Mutating a nanobody against adenosylcobinamide kinase

The starting design was a nanobody modelled against adenosylcobinamide kinase from Halalkalibacter oceani, with its CDR3 lying along a target strand. All structures and binding effects here came from computation, not experiment.

Target: MICFMTGGVRSGKSRYAEQRAIELAQKKDCRLHYLATSAVYDGEMEQRVNFHQQQRQASGQNWHVWEQERNVDTLLAQIDKQDVVLLDCVTTLVSNELFYGWERGEERWRDADYQRKVVAKLTALFTQLAADYQAVIVSNEVTSDLPVADEGTFVYQRILGQLHCELVALADEAIELECGVPCWKKGGRVC

Starting nanobody: QVQLQESGGGLVQAGGSLRLSCAASGSTSGIFITGWYRQAPGKLRELVAAIYSSGSTEYADSVKGRFTISRDNAKNTVYLQMNSLKAEDTAVYYCNAIQREGRLKDFYWGQGTQVTVSS

Predicted structure:
């Protein structure tokens, strides 16, 4: 089961996604897993991670937080299929996978075979989450922190758009958030 | 598995002081952040103070200069010294610990201790 959530930065998306995950976990009395895909590039990214940690602790829930930038699919073997998974976020995960090696001057994202492998890996992850897990998946509409120039941005946006379409198709619920107000794109709010 | 036990709460007059204790037991290896949160009725839990394994500390703006967090590693206990208490400090105070094993961070909460500041 997938609940897919989109919205801009500061749309209230993270808080809404966390609340939805808590509701799912309470309904089945299962554990909460947070898949943190953010890389720490500077103090700003670290501050963002600390803010999210405060939000989770403000809920009083015992979260299991997995910090992994790439190959997030490998974490699923360590997560019980009864448990709830919050993936935050697709935007960052696609960037991490596509631009792997950029710090070393590598430009793997230019290779069409590499692009297809990234799409295939992430499609398989989303398909597995839909089939075998209870997942809340978060994505942003804004991509301000890319490590590449215009050509890389175009490739990234195309792949992200493709994966967003796949997520909407796989999802049982699809929600867009504007200023903390949910707009249901697919399904209803179902318990 | 980690268990947290808070103590030291109670009723105190405004301007007074109180010292909270959080004793950790169980599998405490890997705890790298211990902190205090508080929750007033109808509000979310908010960070009050945190101490890292490095000894670094973090405070909410509302308590800076009044509250001090400290650690006794021999007793596996973290303290919150609360001075110059105000009515707005009235809340249930919760101890929280974050334990790391590789890429996994587990969050643990104590049961809470009530602090009431009277005028």
């Amino acid at each position: 089961m997938i609940c897919f959530m989109t919205g801009g930065v500061r749309s209230g998306k993270s808080r809404y996604a966390e609340q939805r995950a808590i509701e799912l976990a309470q309904k089945k009395d299962c554990r909460l897993h947070y898949l943190a895909t953010s890389a720490v590039y500077d103090g700003e990214m670290e501050q963002r991670v600390n803010f999210h940690q405060q939000q989770r602790q403000a809920s009083g829930q015992n979260w299991h937080v997995w910090e992994q930038e790439r190959n997030v699919d490998t974490l699923l073997a360590q997560i019980d299929k009864q448990d709830v998974v919050l993936l935050d976020c697709v935007t960052t995960l696609v960037s991490n996978e596509l631009f792997y090696g950029w710090e070393r001057g590598e430009e793997r994202w230019r290779d069409a075979d590499y692009q297809r492998k990234v799409v295939a890996k992430l499609t398989a992850l989303f398909t597995q989450l839909a089939a075998d897990y209870q997942a809340v998946i978060v994505s942003n509409e804004v991509t301000s922190d890319l490590p590449v120039a215009d050509e890389g941005t175009f490739v990234y946006q195309r792949i992200l758009g493709q994966l967003h379409c796949e997520l909407v198709a796989l999802a049982d619920e699809a929600i867009e958030l504007e200023c903390g107000v949910p707009c249901w794109k697919k399904g209803g709010r179902v318990c | 598995q980690v268990q947290l036990q808070e103590s030291g709460g109670g009723l105190v007059q405004a301007g007074g002081s109180l010292r909270l204790s959080c004793a950790a037991s169980g599998s405490t290896s890997g705890i790298f952040i211990t902190g205090w949160y508080r929750q007033a009725p109808g509000k979310l839990r908010e960070l009050v103070a945190a101490i890292y394994s490095s000894g670094s500390t973090e405070y909410a703006d509302s308590v800076k200069g009044r509250f001090t967090i400290s650690r006794d590693n021999a007793k596996n206990t973290v303290y919150l010294q609360m001075n110059s208490l105000k009515a707005e400090d009235t809340a249930v105070y919760y101890c929280n610990a974050i334990q790391r094993e590789g890429r996994l961070k587990d969050f643990y909460w104590g049961q809470g201790t009530q602090v009431t500041v009277s005028s």

Numbering runs sequentially along each chain, without an antibody scheme. The binder's R103, K105 and F107 made backbone hydrogen bonds with the target's E67, V65 and W63, respectively, while its framework residues Y37 and W109 rested against target Q57. This design was the initial lead, and each mutant was built on the current lead.

E58V+Y108H changed a CDR2 glutamate with no steady target contact and a CDR3 tyrosine that grazed target N62. The mutant was predicted to be a far weaker hit than the current lead. It had no reliable pose, and the sparse original contacts did not explain why.

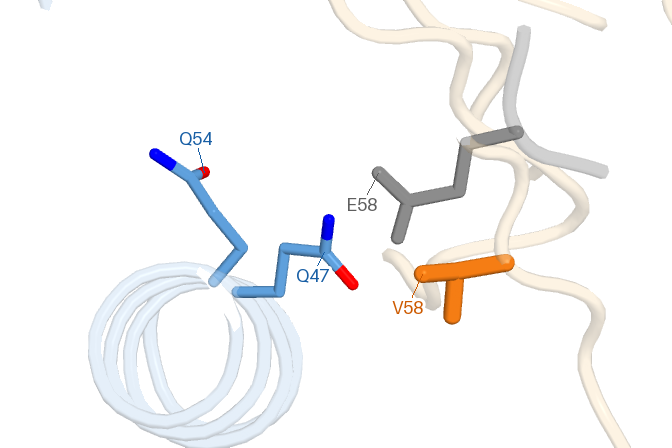
E58V near target Q47 and Q54, with the old side chain gray, the new one orange and target residues blue. These views use one predicted model apiece and draw its polar contacts as dashes; some don't hold up in repeat predictions, and the text doesn't count them.

L104Q replaced a CDR3 leucine lying against target H64 and W66. Introducing it lowered the predicted affinity. No convincing pose emerged, perhaps because a polar amide made a poor substitute for leucine against those rings.

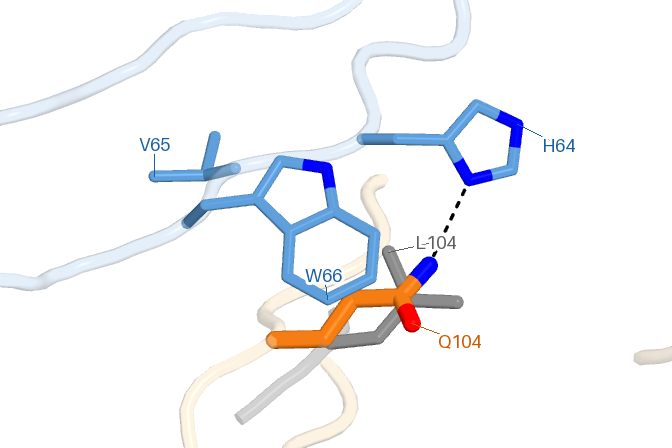
L104Q beside target H64, V65 and W66.

R103D reversed the charge of an arginine that paired with target E67 through the backbone, hydrogen-bonded to Q68, and leaned on Q68 and L75. It was expected to weaken binding. The pose became uncertain. Aspartate probably lacked the reach and may have been repelled by E67.

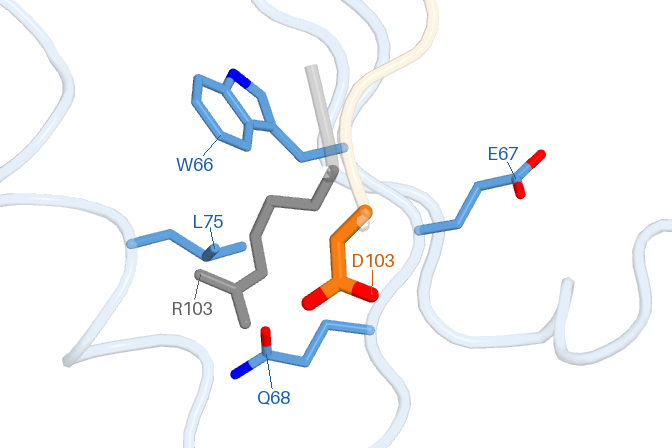
R103D with target W66, E67, Q68 and L75.

D106Y put an aromatic ring in place of the CDR3 aspartate that hydrogen-bonded to target H64. The modelled binder was a far weaker hit than the current lead. It could not be placed with confidence, suggesting too little room for tyrosine.

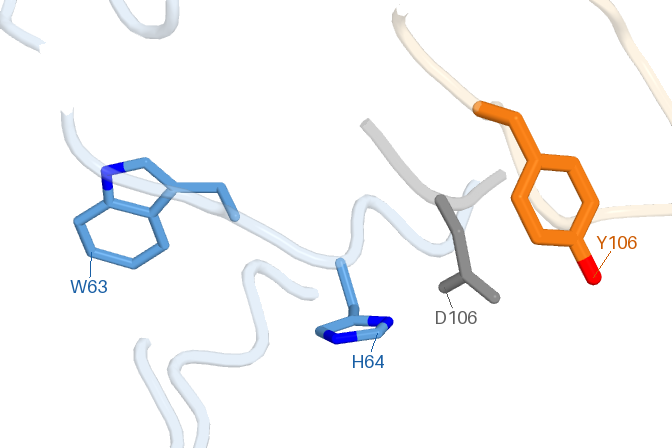
D106Y beside target W63 and H64.

K105Y exchanged a lysine that touched target V65 and formed a salt bridge with E67. Introducing it kept the predicted affinity about the same, and the lead stood. Tyrosine retained the backbone bond to V65 and lay against E67. Binder R103 lost Q68 and L75 while W109 gained Q61 and N62, so gains may have offset losses.

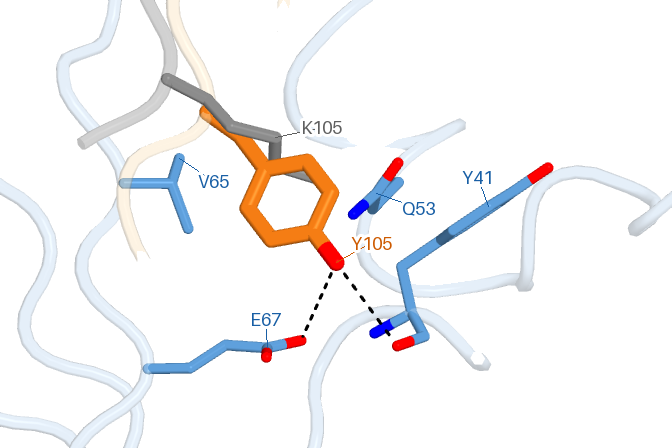
K105Y with target Y41, Q53, V65 and E67.

D106S returned to the aspartate bonded to target H64. It was expected to improve binding, and the mutant became the current lead. Serine kept the hydrogen bond and also nestled against H64, as did binder Y108. A small, neutral side chain plausibly let the loop settle closer while avoiding the cost of burying a charge.

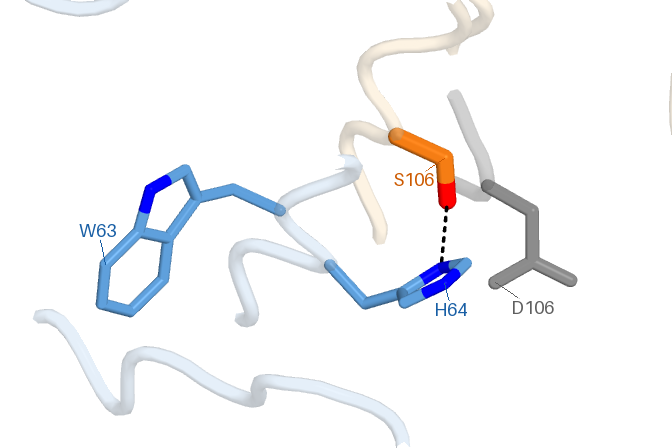
D106S beside target W63 and H64.

I33E placed a charge in CDR1, where isoleucine touched target N50. This binder was a stronger predicted hit and took over as the current lead. Glutamate made no steady contact, while binder F32 left N50, Y37 moved its hydrogen bond from Q54 to Q57, and W109 regained Q57. These shifts offered no clear reason for the gain.

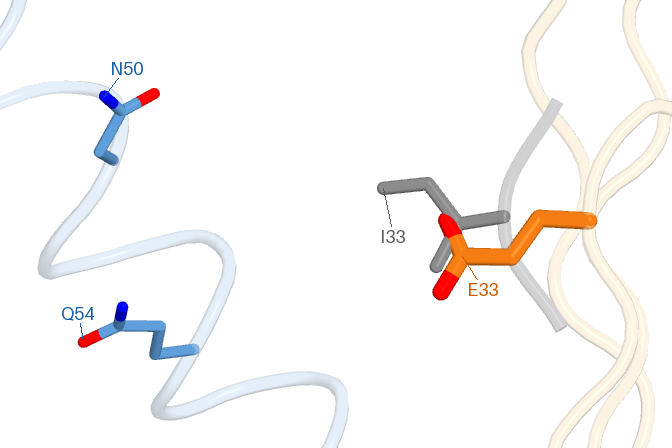
I33E near target N50 and Q54.

F107N removed a CDR3 ring seated among target Q53, Q57, W63 and V65. Introducing it lowered the computed affinity. Asparagine kept only the backbone bond to W63, suggesting that strand pairing could not make up for the ring's broad nonpolar surface.

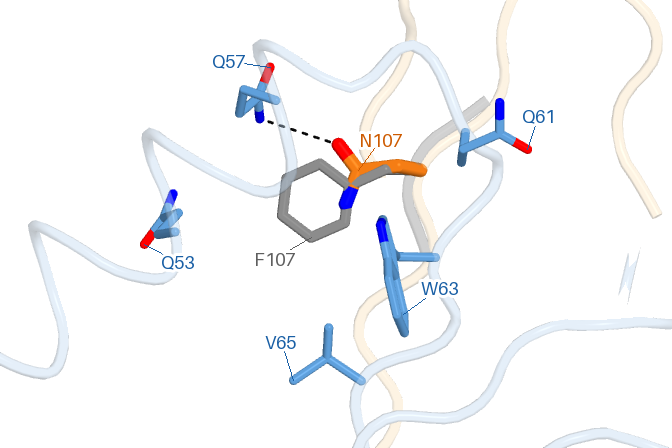
F107N among target Q53, Q57, Q61, W63 and V65.

L104M swapped the leucine, now touching target H64, V65 and W66, for a more flexible hydrophobic residue. It was expected to weaken binding. Methionine reached H64 and W66 but missed V65, and the pose shifted, pulling binder Y37, F107 and W109 off Q57. Leucine's branched shape apparently mattered along with its greasiness.

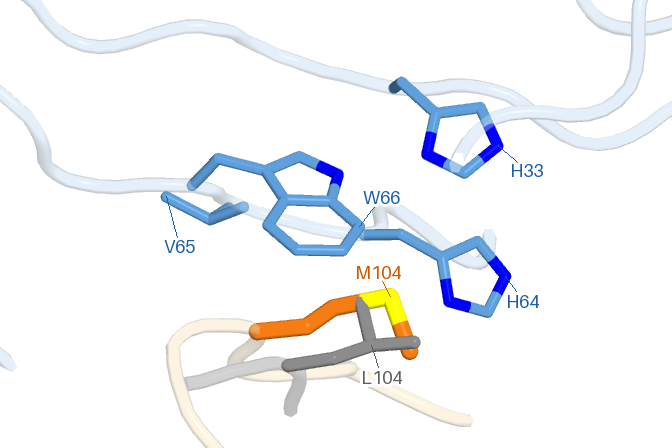
L104M with target H33, H64, V65 and W66.

S106W brought tryptophan to the spot where serine bonded to and rested on target H64. The mutant was predicted to be a far weaker hit than the current lead. As with tyrosine, no dependable pose appeared, again pointing to limited space.

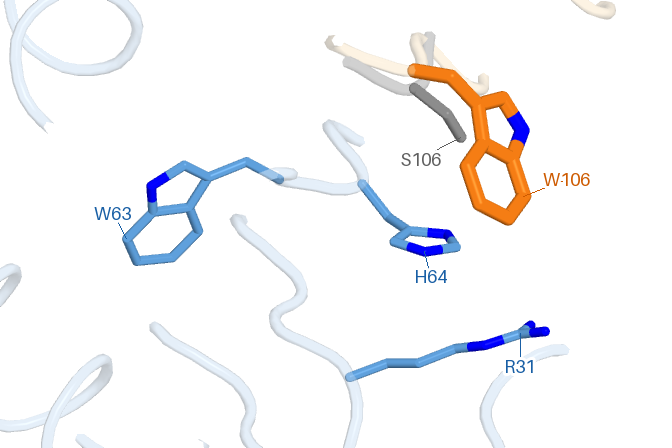
S106W with target R31, W63 and H64.

S106Y+F107S changed both the serine at target H64 and the phenylalanine among Q53, Q57, W63 and V65. Introducing the pair sharply lowered the predicted affinity. The model found no trustworthy placement. Crowding at 106 and lost packing at 107 could both have contributed.

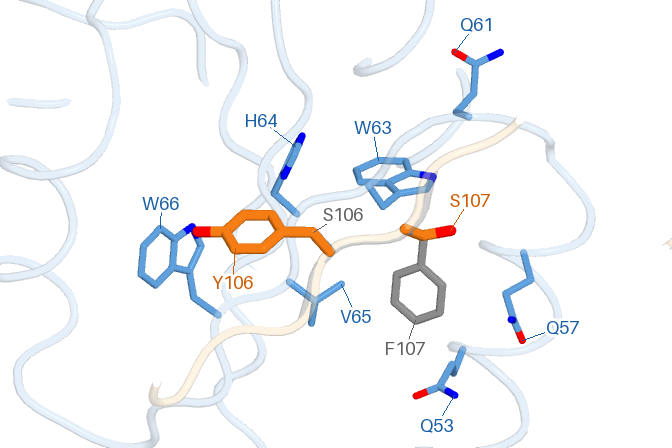
S106Y+F107S laid onto the earlier design's pose, with target Q53, Q57 and W63 through W66.

R100T+S106N altered the CDR3 arginine that formed a salt bridge with target E67, along with the serine at H64. The pair was expected to weaken binding. Threonine found no steady partner, whereas asparagine preserved serine's contacts. The missing salt bridge was a plausible cause, though asparagine's extra size could also have mattered.

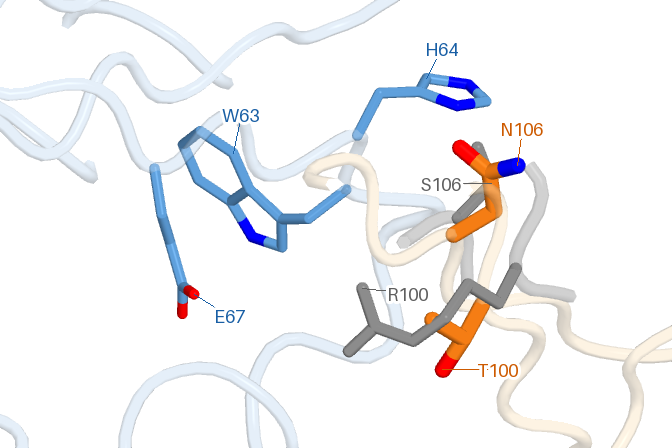
R100T+S106N with target W63, H64 and E67.

K105Y was tried again, now that the lysine hydrogen-bonded to target Q53 besides bridging to E67. The modelled binder was a comparable hit to the current lead, which stayed in place. Tyrosine held the backbone bond to V65 and covered E67, perhaps compensating for the loss of both its own salt bridge and that of binder R100.

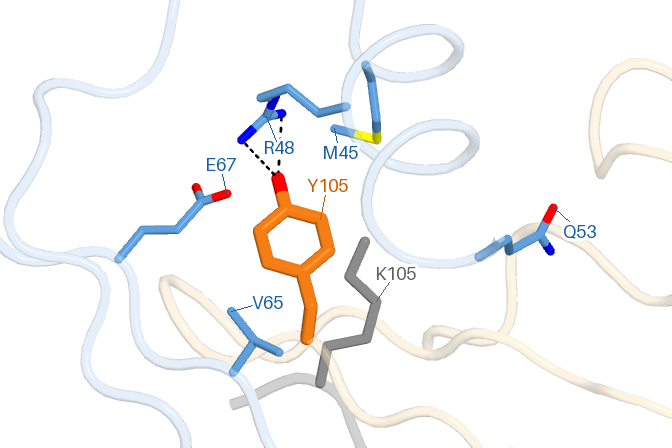
K105Y with target M45, R48, Q53, V65 and E67.

R100S+Y108H replaced the arginine paired with target E67 and the tyrosine resting on H64. Introducing them lowered the predicted affinity. Serine had no lasting contact, histidine only brushed N62, and binder S106 lost its hold on H64. Looser attachment at either E67 or H64 could have been responsible.

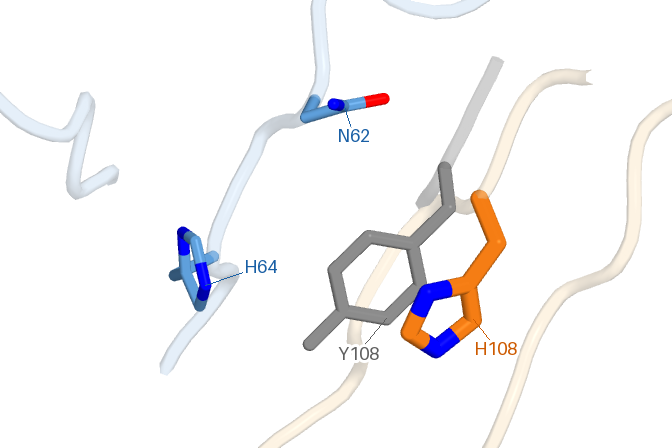
Y108H near target N62 and H64.

R103L put a hydrophobic residue where arginine lay against target E67 and Q68 and hydrogen-bonded to the E67 backbone. It was expected to weaken binding greatly. Only the backbone-to-backbone bond survived. Together with the aspartate mutant, this suggested a need for arginine's long, hydrogen-donating side chain.

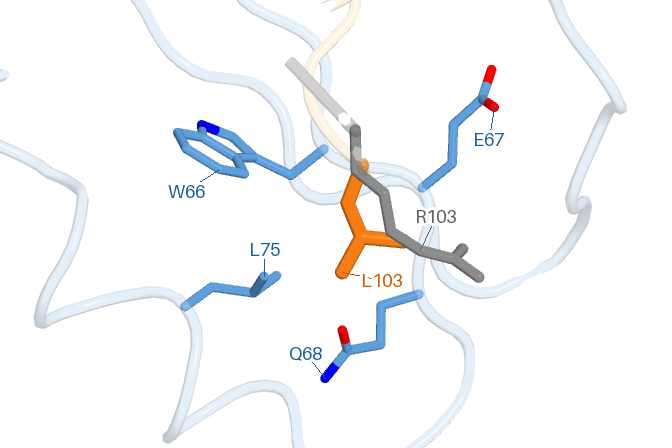
R103L with target W66, E67, Q68 and L75.

L104F enlarged the leucine lying on target H64, V65 and W66. The mutant was a far weaker predicted hit than the current lead. Its placement was unreliable, and a rigid ring probably could not fit the surface that leucine matched.

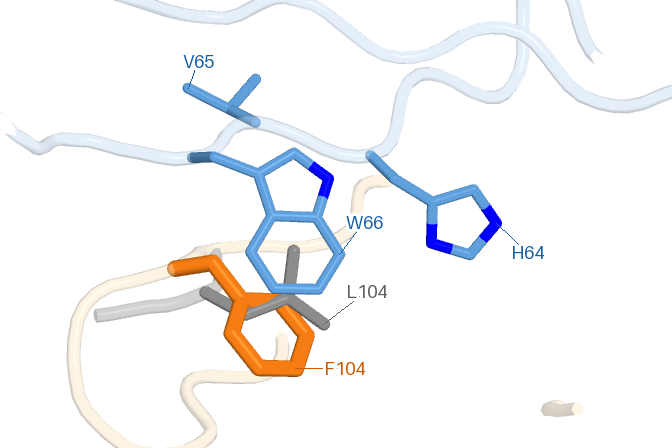
L104F beside target H64, V65 and W66.

T34S+S54D changed a CDR1 threonine and a CDR2 serine, neither in steady contact with the target. Introducing both raised the predicted affinity, making this the current lead. Binder D54 formed a salt bridge with target R48, S34 still had no stable partner, and Y37 and W109 let go of Q57. The new charge pair was the likelier reason, but neither mutation was tested alone.

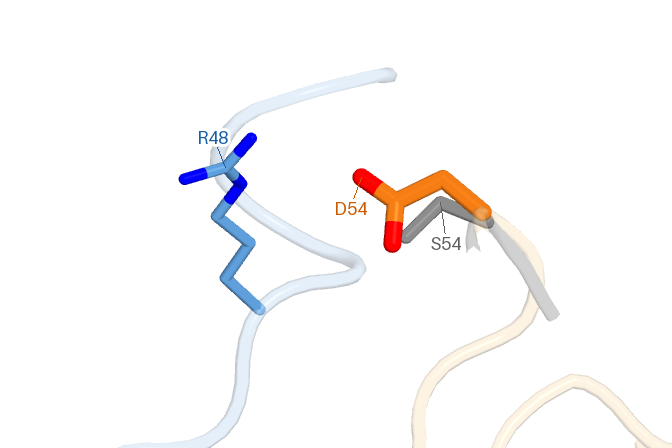
S54D near target R48, with the old binder laid onto the new pose.

E58Y replaced the CDR2 glutamate that had no steady target contact. It was expected to weaken binding. Tyrosine found no partner either, and the pose shifted, returning binder Y37 and W109 to Q57. The contacts left the decline unexplained.

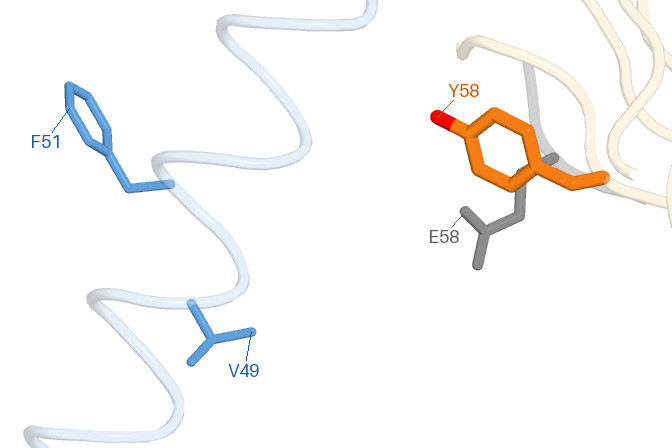
E58Y near target V49 and F51.

The best design overall carried I33E+T34S+S54D+D106S. It was predicted to bind far better than the starting nanobody, with a confidently modelled interface.

Final nanobody: QVQLQESGGGLVQAGGSLRLSCAASGSTSGIFESGWYRQAPGKLRELVAAIYSDGSTEYADSVKGRFTISRDNAKNTVYLQMNSLKAEDTAVYYCNAIQREGRLKSFYWGQGTQVTVSS

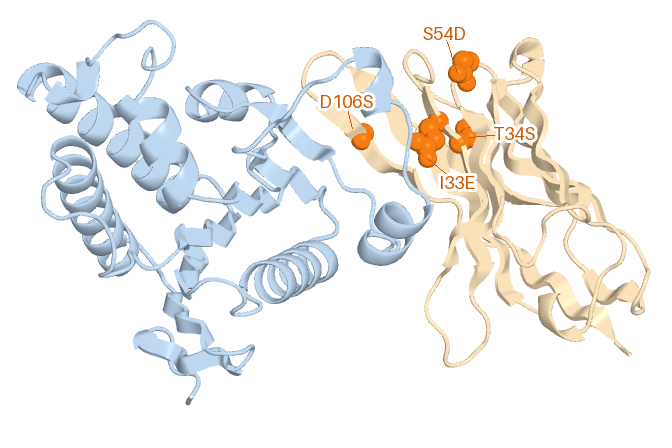
The final complex, with the target pale blue, the binder pale orange and side chains that differ from the start as orange spheres.

For this target, the predictions favored a CDR3 paired backbone to backbone with the stretch from W63 to E67. On the binder, that meant arginine at 103 beside target E67 and Q68, leucine at 104 against H64, V65 and W66, a small polar serine at 106 for H64, and phenylalanine at 107 over W63 and V65. Position 105 accepted lysine or tyrosine. Keeping R100 and Y108 looked prudent, although they were only changed in double mutants.

Outside CDR3, the predictions favored acidic residues at binder positions 33 and 54, the latter tested only alongside T34S. In the final model, E33 hydrogen-bonded to target Q54 and D54 paired with R48, while framework Y37, L47 and W109 added packing. The models argued against large rings at 106, glutamine, methionine or phenylalanine at 104, aspartate or leucine at 103, a small polar residue at 107, and tyrosine in place of the binder's E58.